Editing a nanobody against ER membrane protein complex subunit 2

The target was ER membrane protein complex subunit 2 from Rotaria sp. Silwood1, or possibly one domain of it. The site was a mostly helical surface where hydrophobic side chains lay among polar and charged ones.

Target sequence: MQSTIEKLREYCETDYRSLHEVIKLWTNVLSKCDLSILGDEKWSVLEQVFKSSLLCSNSYIARECLQQLNKYFSKTSPASITLNTMYFEFIGEFDKAKQIISTLLNDNETDDI

Starting nanobody: QVQLVESGGGLVQAGDSLRLSCAASGRTSHLYSMGWFRQAPGKERERVASIRTSDGSTDYADSVKGRFTISRDNAKRTLYLQMNTLKPEDTAVYYCAAEIVADYYYWGQGTQVTVSS

This is the structural model for those sequences.
């Protein structure tokens, strides 16, 4: 577990070409473990795996990560809106993606003239 | 995108049975689950029953356990809710729902179920 987390930190910081290695670490180790023992780092790990899975076109892993992230973040938080917009664009649900992102835009961005 | 159309609602007497149907169209391969929700006047929409797409496992609200049964026919792309031993408190608009990921659903238009005493 700990050595796997150290590898994930290294991939996130240094080399985006390691996307398939992130997916391997998820499949072989992380998906089989209770991530609650990571404390706050659980959410960073889930976000990293989610983004890597989208870039590798792995919708199954992306959905499993997002399922957990959505239970943690408020639906209206910028983090949740960003992650869900990315997912709905990836799966081709563009109308849903537009609806999600519009909650940020309607609150603030149309006020500046 | 997914479209959901409910049918089978109506007015019945307490103790009667009804079967609700939900026809699904469009791409359903990305759905996490399908289910039934209901909303009584002045109340929040609540989950009644769900079936997980991956393994067919079911879940029920405590208020309907033993009386309601969710099922699906994959060949007809149809979701069912068999409601037995209906009570006046089951009166609500019933919605078919398709869960994409937690907190995000497609919704049908709803079908009214009214149970008179």

Residues are numbered sequentially along each chain, not by an antibody scheme. All structures and outcomes here were predicted, and none was measured.

At the start, the binder's CDR3 loop made most of the contacts, reaching the target's hydrophobic L66, F88 and I100, polar Q67, N70 and N84, and charged K75, E93 and K96. CDR1 met target R63, Q67 and I91. Each trial edited the best design so far, called the parent, and was compared with it.

In trial 1, A102Y in CDR3 gave a better predicted binder. Alanine had offered backbone hydrogen bonds to target Q67 and N70. Tyrosine kept the first and laid its ring against Q67, N70 and K71, while binder D103 gained a salt bridge to target K75. The added packing probably helped, and this design became the parent.

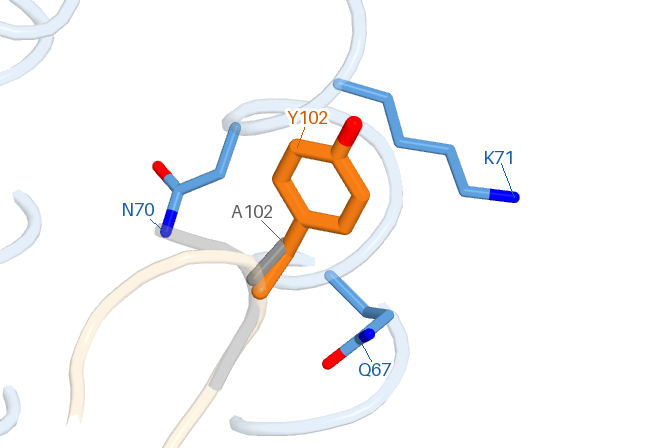
A102Y beside target Q67, N70 and K71, with the old side chain gray, the new one orange and target residues blue. These views use one predicted model apiece and draw its polar contacts as dashes; the text goes by what most predictions agree on, which may be fewer bonds.

Trial 2 paired Y32N in CDR1 with Y102Q and ranked about level with the parent. Binder N32 replaced ring packing against target R63 and Q67 with hydrogen bonds, and Q102 still lay along target Q67, N70 and K71. Elsewhere one salt bridge formed and another broke. Gains and losses may have cancelled, and neither edit was kept.

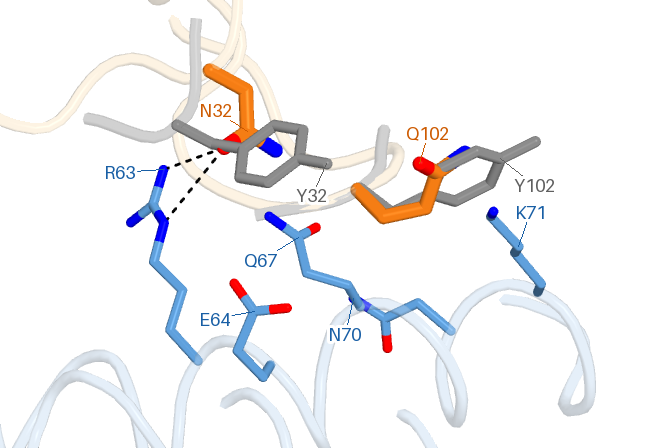
Y32N and Y102Q with target R63, E64, Q67, N70 and K71.

Y104V, the CDR3 edit of trial 3, ranked far lower. The tyrosine had nestled among target K75, N84, F88 and I100, whereas the variant could not be placed reliably. Valine was probably too short to span those residues.

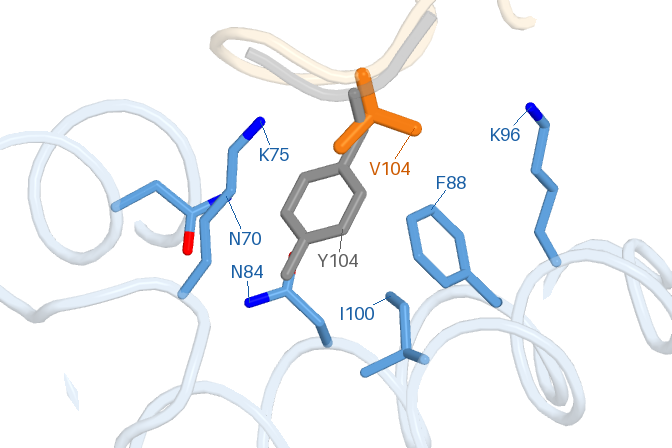
Y104V with target K75, N84, F88 and I100.

Trial 4 made the neighbouring edit Y105F, and the predicted effect was neutral. Both residues hydrogen-bonded to target K96 through the backbone, which needs no side-chain hydroxyl. The parent kept Y105.

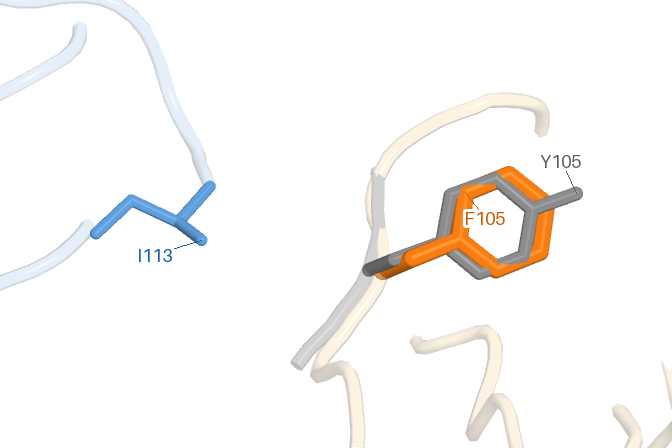
Y105F beside target I113.

With Y102G, trial 5 produced a poorer predicted binder. Glycine removed the ring that had rested on target Q67, N70 and K71, and no dependable pose emerged. Lost packing and a more flexible loop were both plausible causes.

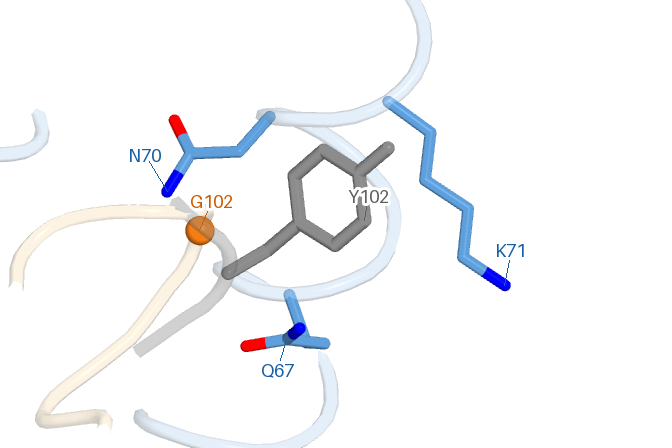
Y102G with target Q67, N70 and K71.

In trial 6, the predicted effect of Y104R was strongly negative. The new contacts were uncertain, but arginine would bring a flexible, positive side chain to where a ring had met target F88, I100 and the already positive K75. Length alone apparently could not replace that ring.

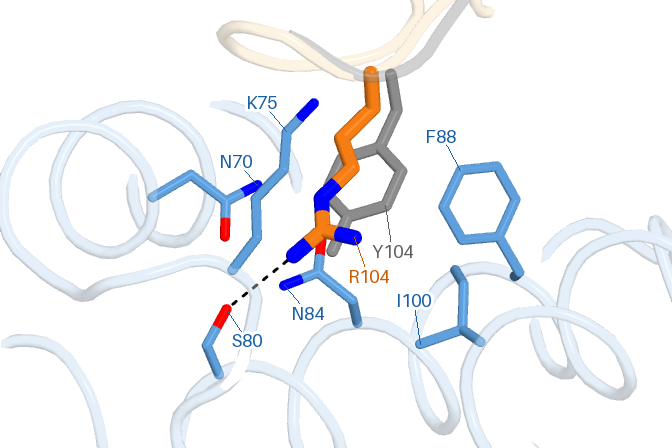
Y104R with target K75, N84, F88 and I100.

Trial 7 combined V101Y and Y102R in CDR3 and ranked far lower. Binder V101 had fitted against target R63, L66, Q67 and F88, and the variant found no convincing placement. Tyrosine may have crowded that space, or arginine may have been repelled by target K71, but the two effects could not be separated.

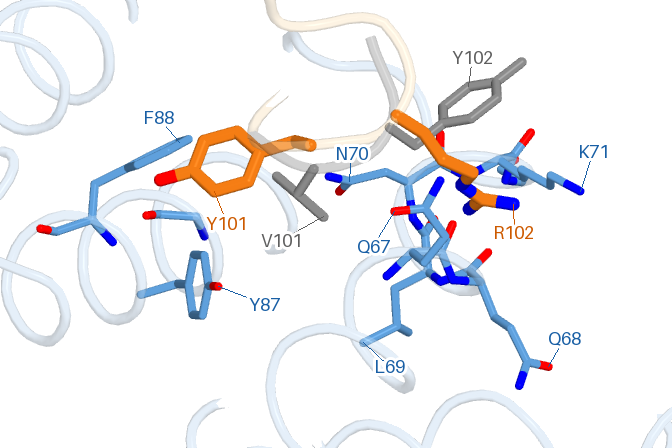
V101Y and Y102R laid onto the parent's pose, with target Q67, N70, K71, Y87 and F88.

E99Y, also in CDR3, made a much poorer predicted binder in trial 8. The glutamate had only grazed target Q67, and the variant's pose was unresolved, so the contacts did not explain the drop. E99 may have supported the loop's shape.

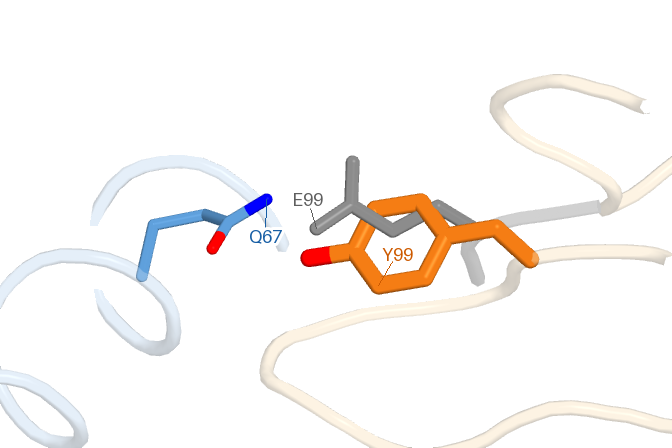
E99Y beside target Q67.

Trial 9 introduced Y102N, which ranked lower. No trustworthy arrangement replaced the tyrosine's contacts with target Q67, N70 and K71. Asparagine is one carbon shorter than the glutamine tolerated alongside Y32N, and perhaps lacked the reach to cover this stretch of helix.

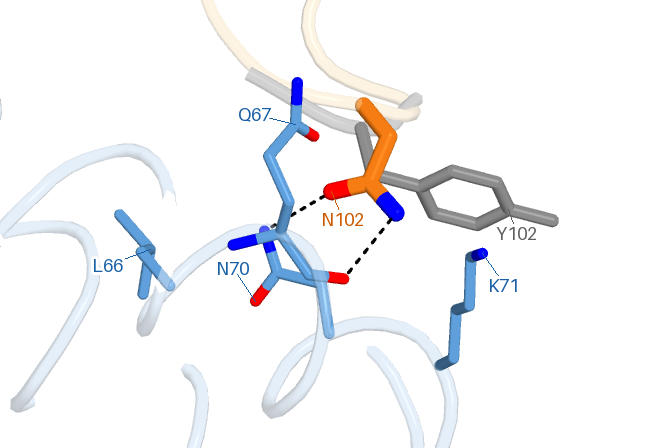
Y102N with target L66, Q67, N70 and K71.

Trial 10 joined Y32N with V101I, and the predicted effect was positive. Binder N32 again exchanged packing for hydrogen bonds to target R63 and Q67. Isoleucine, one carbon larger than valine, retained the old contacts and also reached target Y87. New backbone hydrogen bonds linked binder I100 to target R63 and binder Y105 to target I113. Fuller hydrophobic packing beside well-matched polar groups could explain the gain, though neither edit was tested alone. Both were carried forward with A102Y.

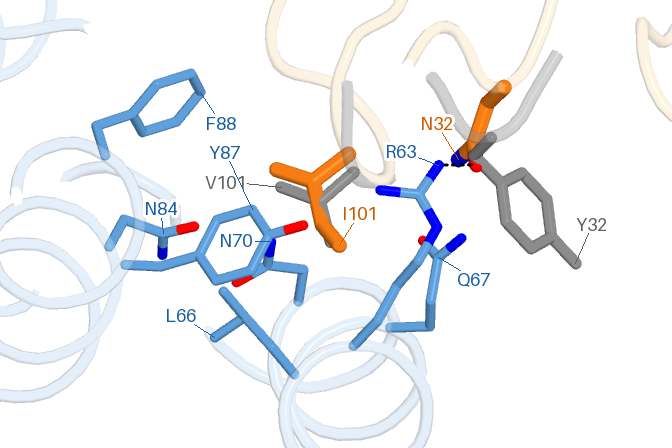
Y32N and V101I with target R63, L66, Q67, Y87 and F88.

In trial 11, Y104S ranked far below this new parent. Tyrosine had touched target K75, N84, F88, I100 and I113 and hydrogen-bonded to N84, while serine reached only F88. The pose shifted, and binder R27, I100 and Y102 lost their hydrogen bonds to target I91, R63 and Q67, respectively. Some new contacts formed, but the ring appeared to have anchored the wider interface.

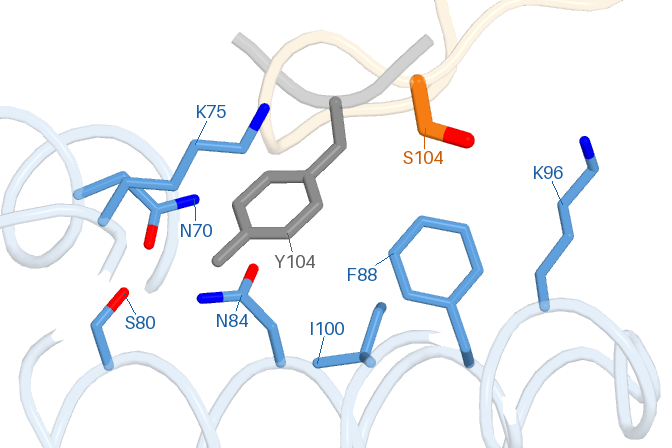
Y104S with target K75, N84, F88 and I100.

Y102W had a strongly negative predicted effect in trial 12. Tyrosine had combined packing along the helix with backbone hydrogen bonds to target Q67 and N70, and the tryptophan variant could not be positioned with confidence. Its double ring was probably too bulky to preserve that fit.

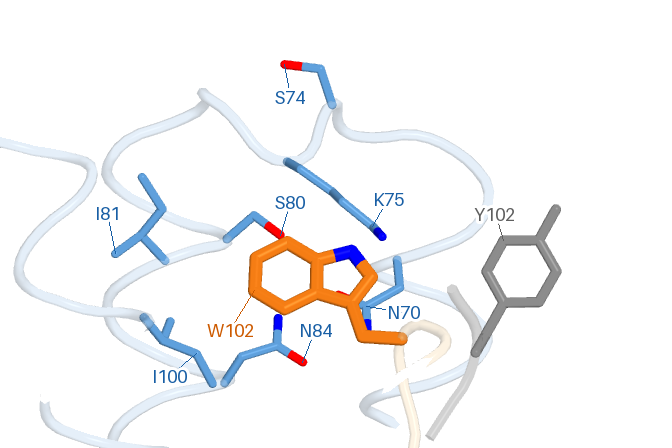
Y102W with target N70, S74, K75, S80 and N84.

Trial 13, D103W in CDR3, yielded a far poorer predicted binder. Aspartate had lain against target K75 and made a backbone hydrogen bond to it, while the variant's placement was unclear. A large neutral ring presumably suited this spot beside a lysine less well than a small acid.

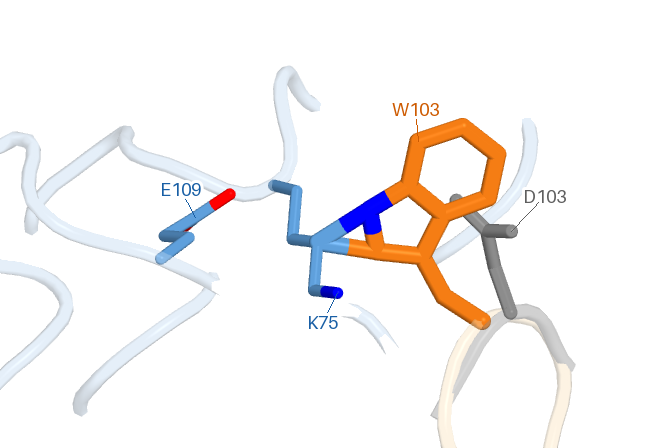
D103W with target K75 and E109.

Trial 14 made the edit Y104F and ranked higher. Phenylalanine gave up the hydrogen bond to target N84 but kept all of the tyrosine's packing partners and added target N70. In the framework, binder R45 gained a salt bridge to target D112. The ring therefore seemed to be what mattered, and it may have settled better without the hydroxyl. Y104F passed into the parent.

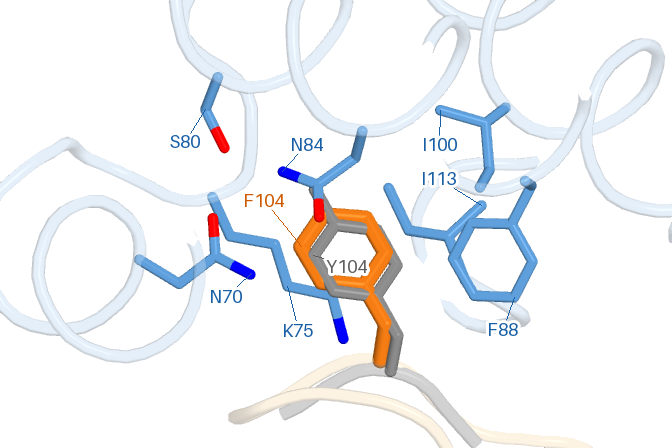
Y104F with target N70, K75, N84, F88, I100 and I113.

S54R in CDR2 left the ranking essentially unchanged in trial 15. Neither serine nor arginine made lasting contact with the target, so the added charge apparently had no partner. The edit was not kept.

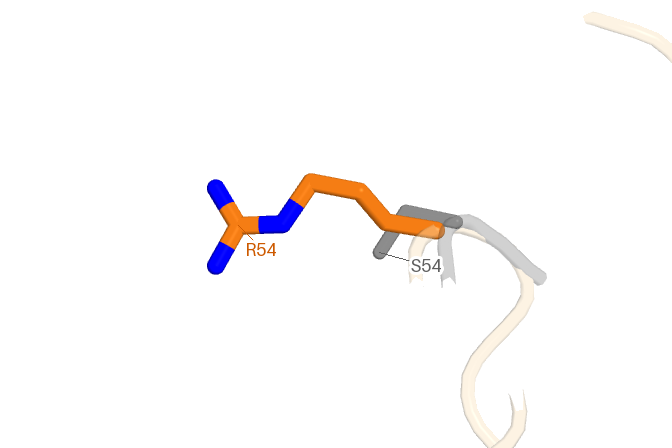
S54R, with no target residue close enough to be drawn.

For D103V, in trial 16, the predicted effect was large and negative. Both residues made the same backbone hydrogen bond to target K75, so the contacts left this result unexplained. Aspartate may have contributed a favorable charge or a loop shape that neither valine nor tryptophan could supply.

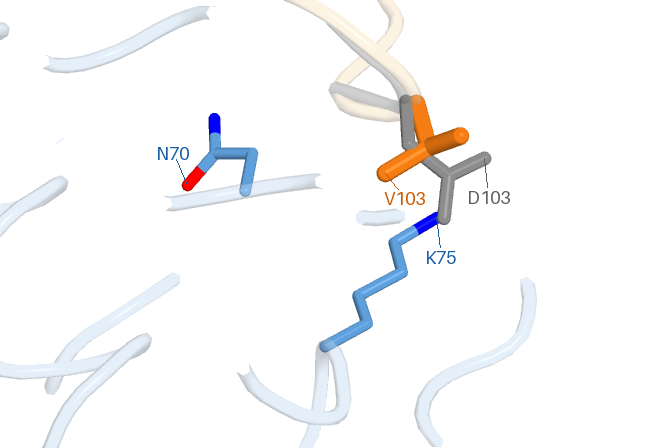
D103V with target N70 and K75.

Trial 17 placed H30D in CDR1 and ranked about the same as the parent. Histidine had only brushed target R63, I91 and E93, and aspartate formed a backbone hydrogen bond to R63. That bond seemed to add little overall, and H30 stayed.

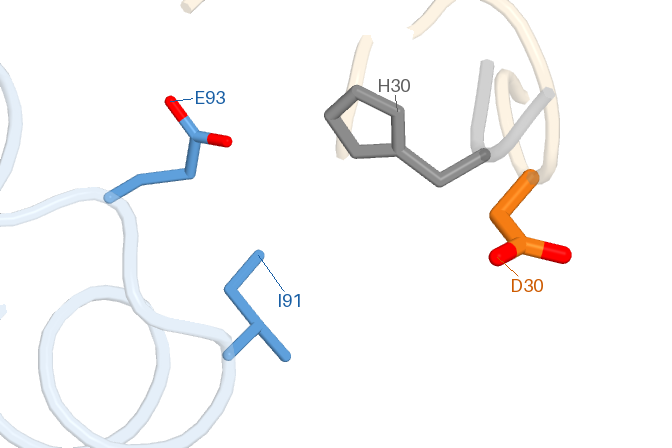
H30D with target I91 and E93.

The best design was thus the one from trial 14, carrying Y32N, V101I, A102Y and Y104F. It was a far better predicted binder than the starting nanobody, although confidence in its modelled interface was moderate.

Final nanobody: QVQLVESGGGLVQAGDSLRLSCAASGRTSHLNSMGWFRQAPGKERERVASIRTSDGSTDYADSVKGRFTISRDNAKRTLYLQMNTLKPEDTAVYYCAAEIIYDFYYWGQGTQVTVSS

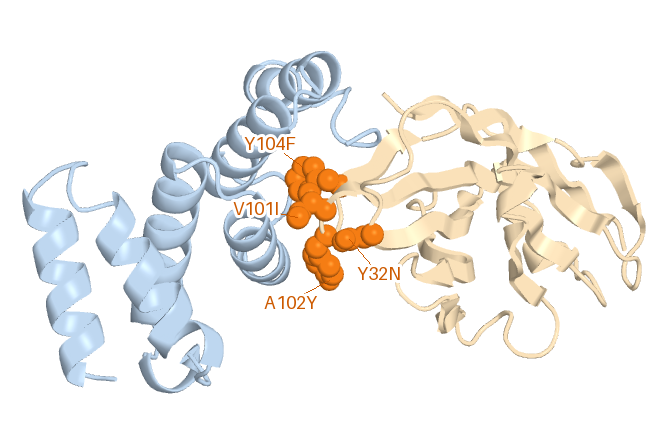
The whole final complex, with the target pale blue, the binder pale orange and side chains that differ from the start as orange spheres.

Against this target, the predictions favored an interface carried by binder positions 101 to 104. At 101 they favored a branched hydrophobic residue, with isoleucine reaching target L66, Y87 and F88, accompanied by an asparagine at binder position 32 that bonded to target R63 and Q67. Position 102 suited a side chain able to lie along target Q67, N70 and K71, namely tyrosine or possibly glutamine. Position 103 did best as aspartate beside target K75, and 104 called for an aromatic ring against target F88 and I100, with phenylalanine ahead of tyrosine.

The predictions disfavored short side chains or tryptophan at 102, hydrophobic replacements at 103, small or positive residues at 104, tyrosine at 99, and V101Y together with Y102R. The edits tried at binder positions 30, 54 and 105 made little difference, while the central CDR3 positions appeared to need a close match in both size and chemistry.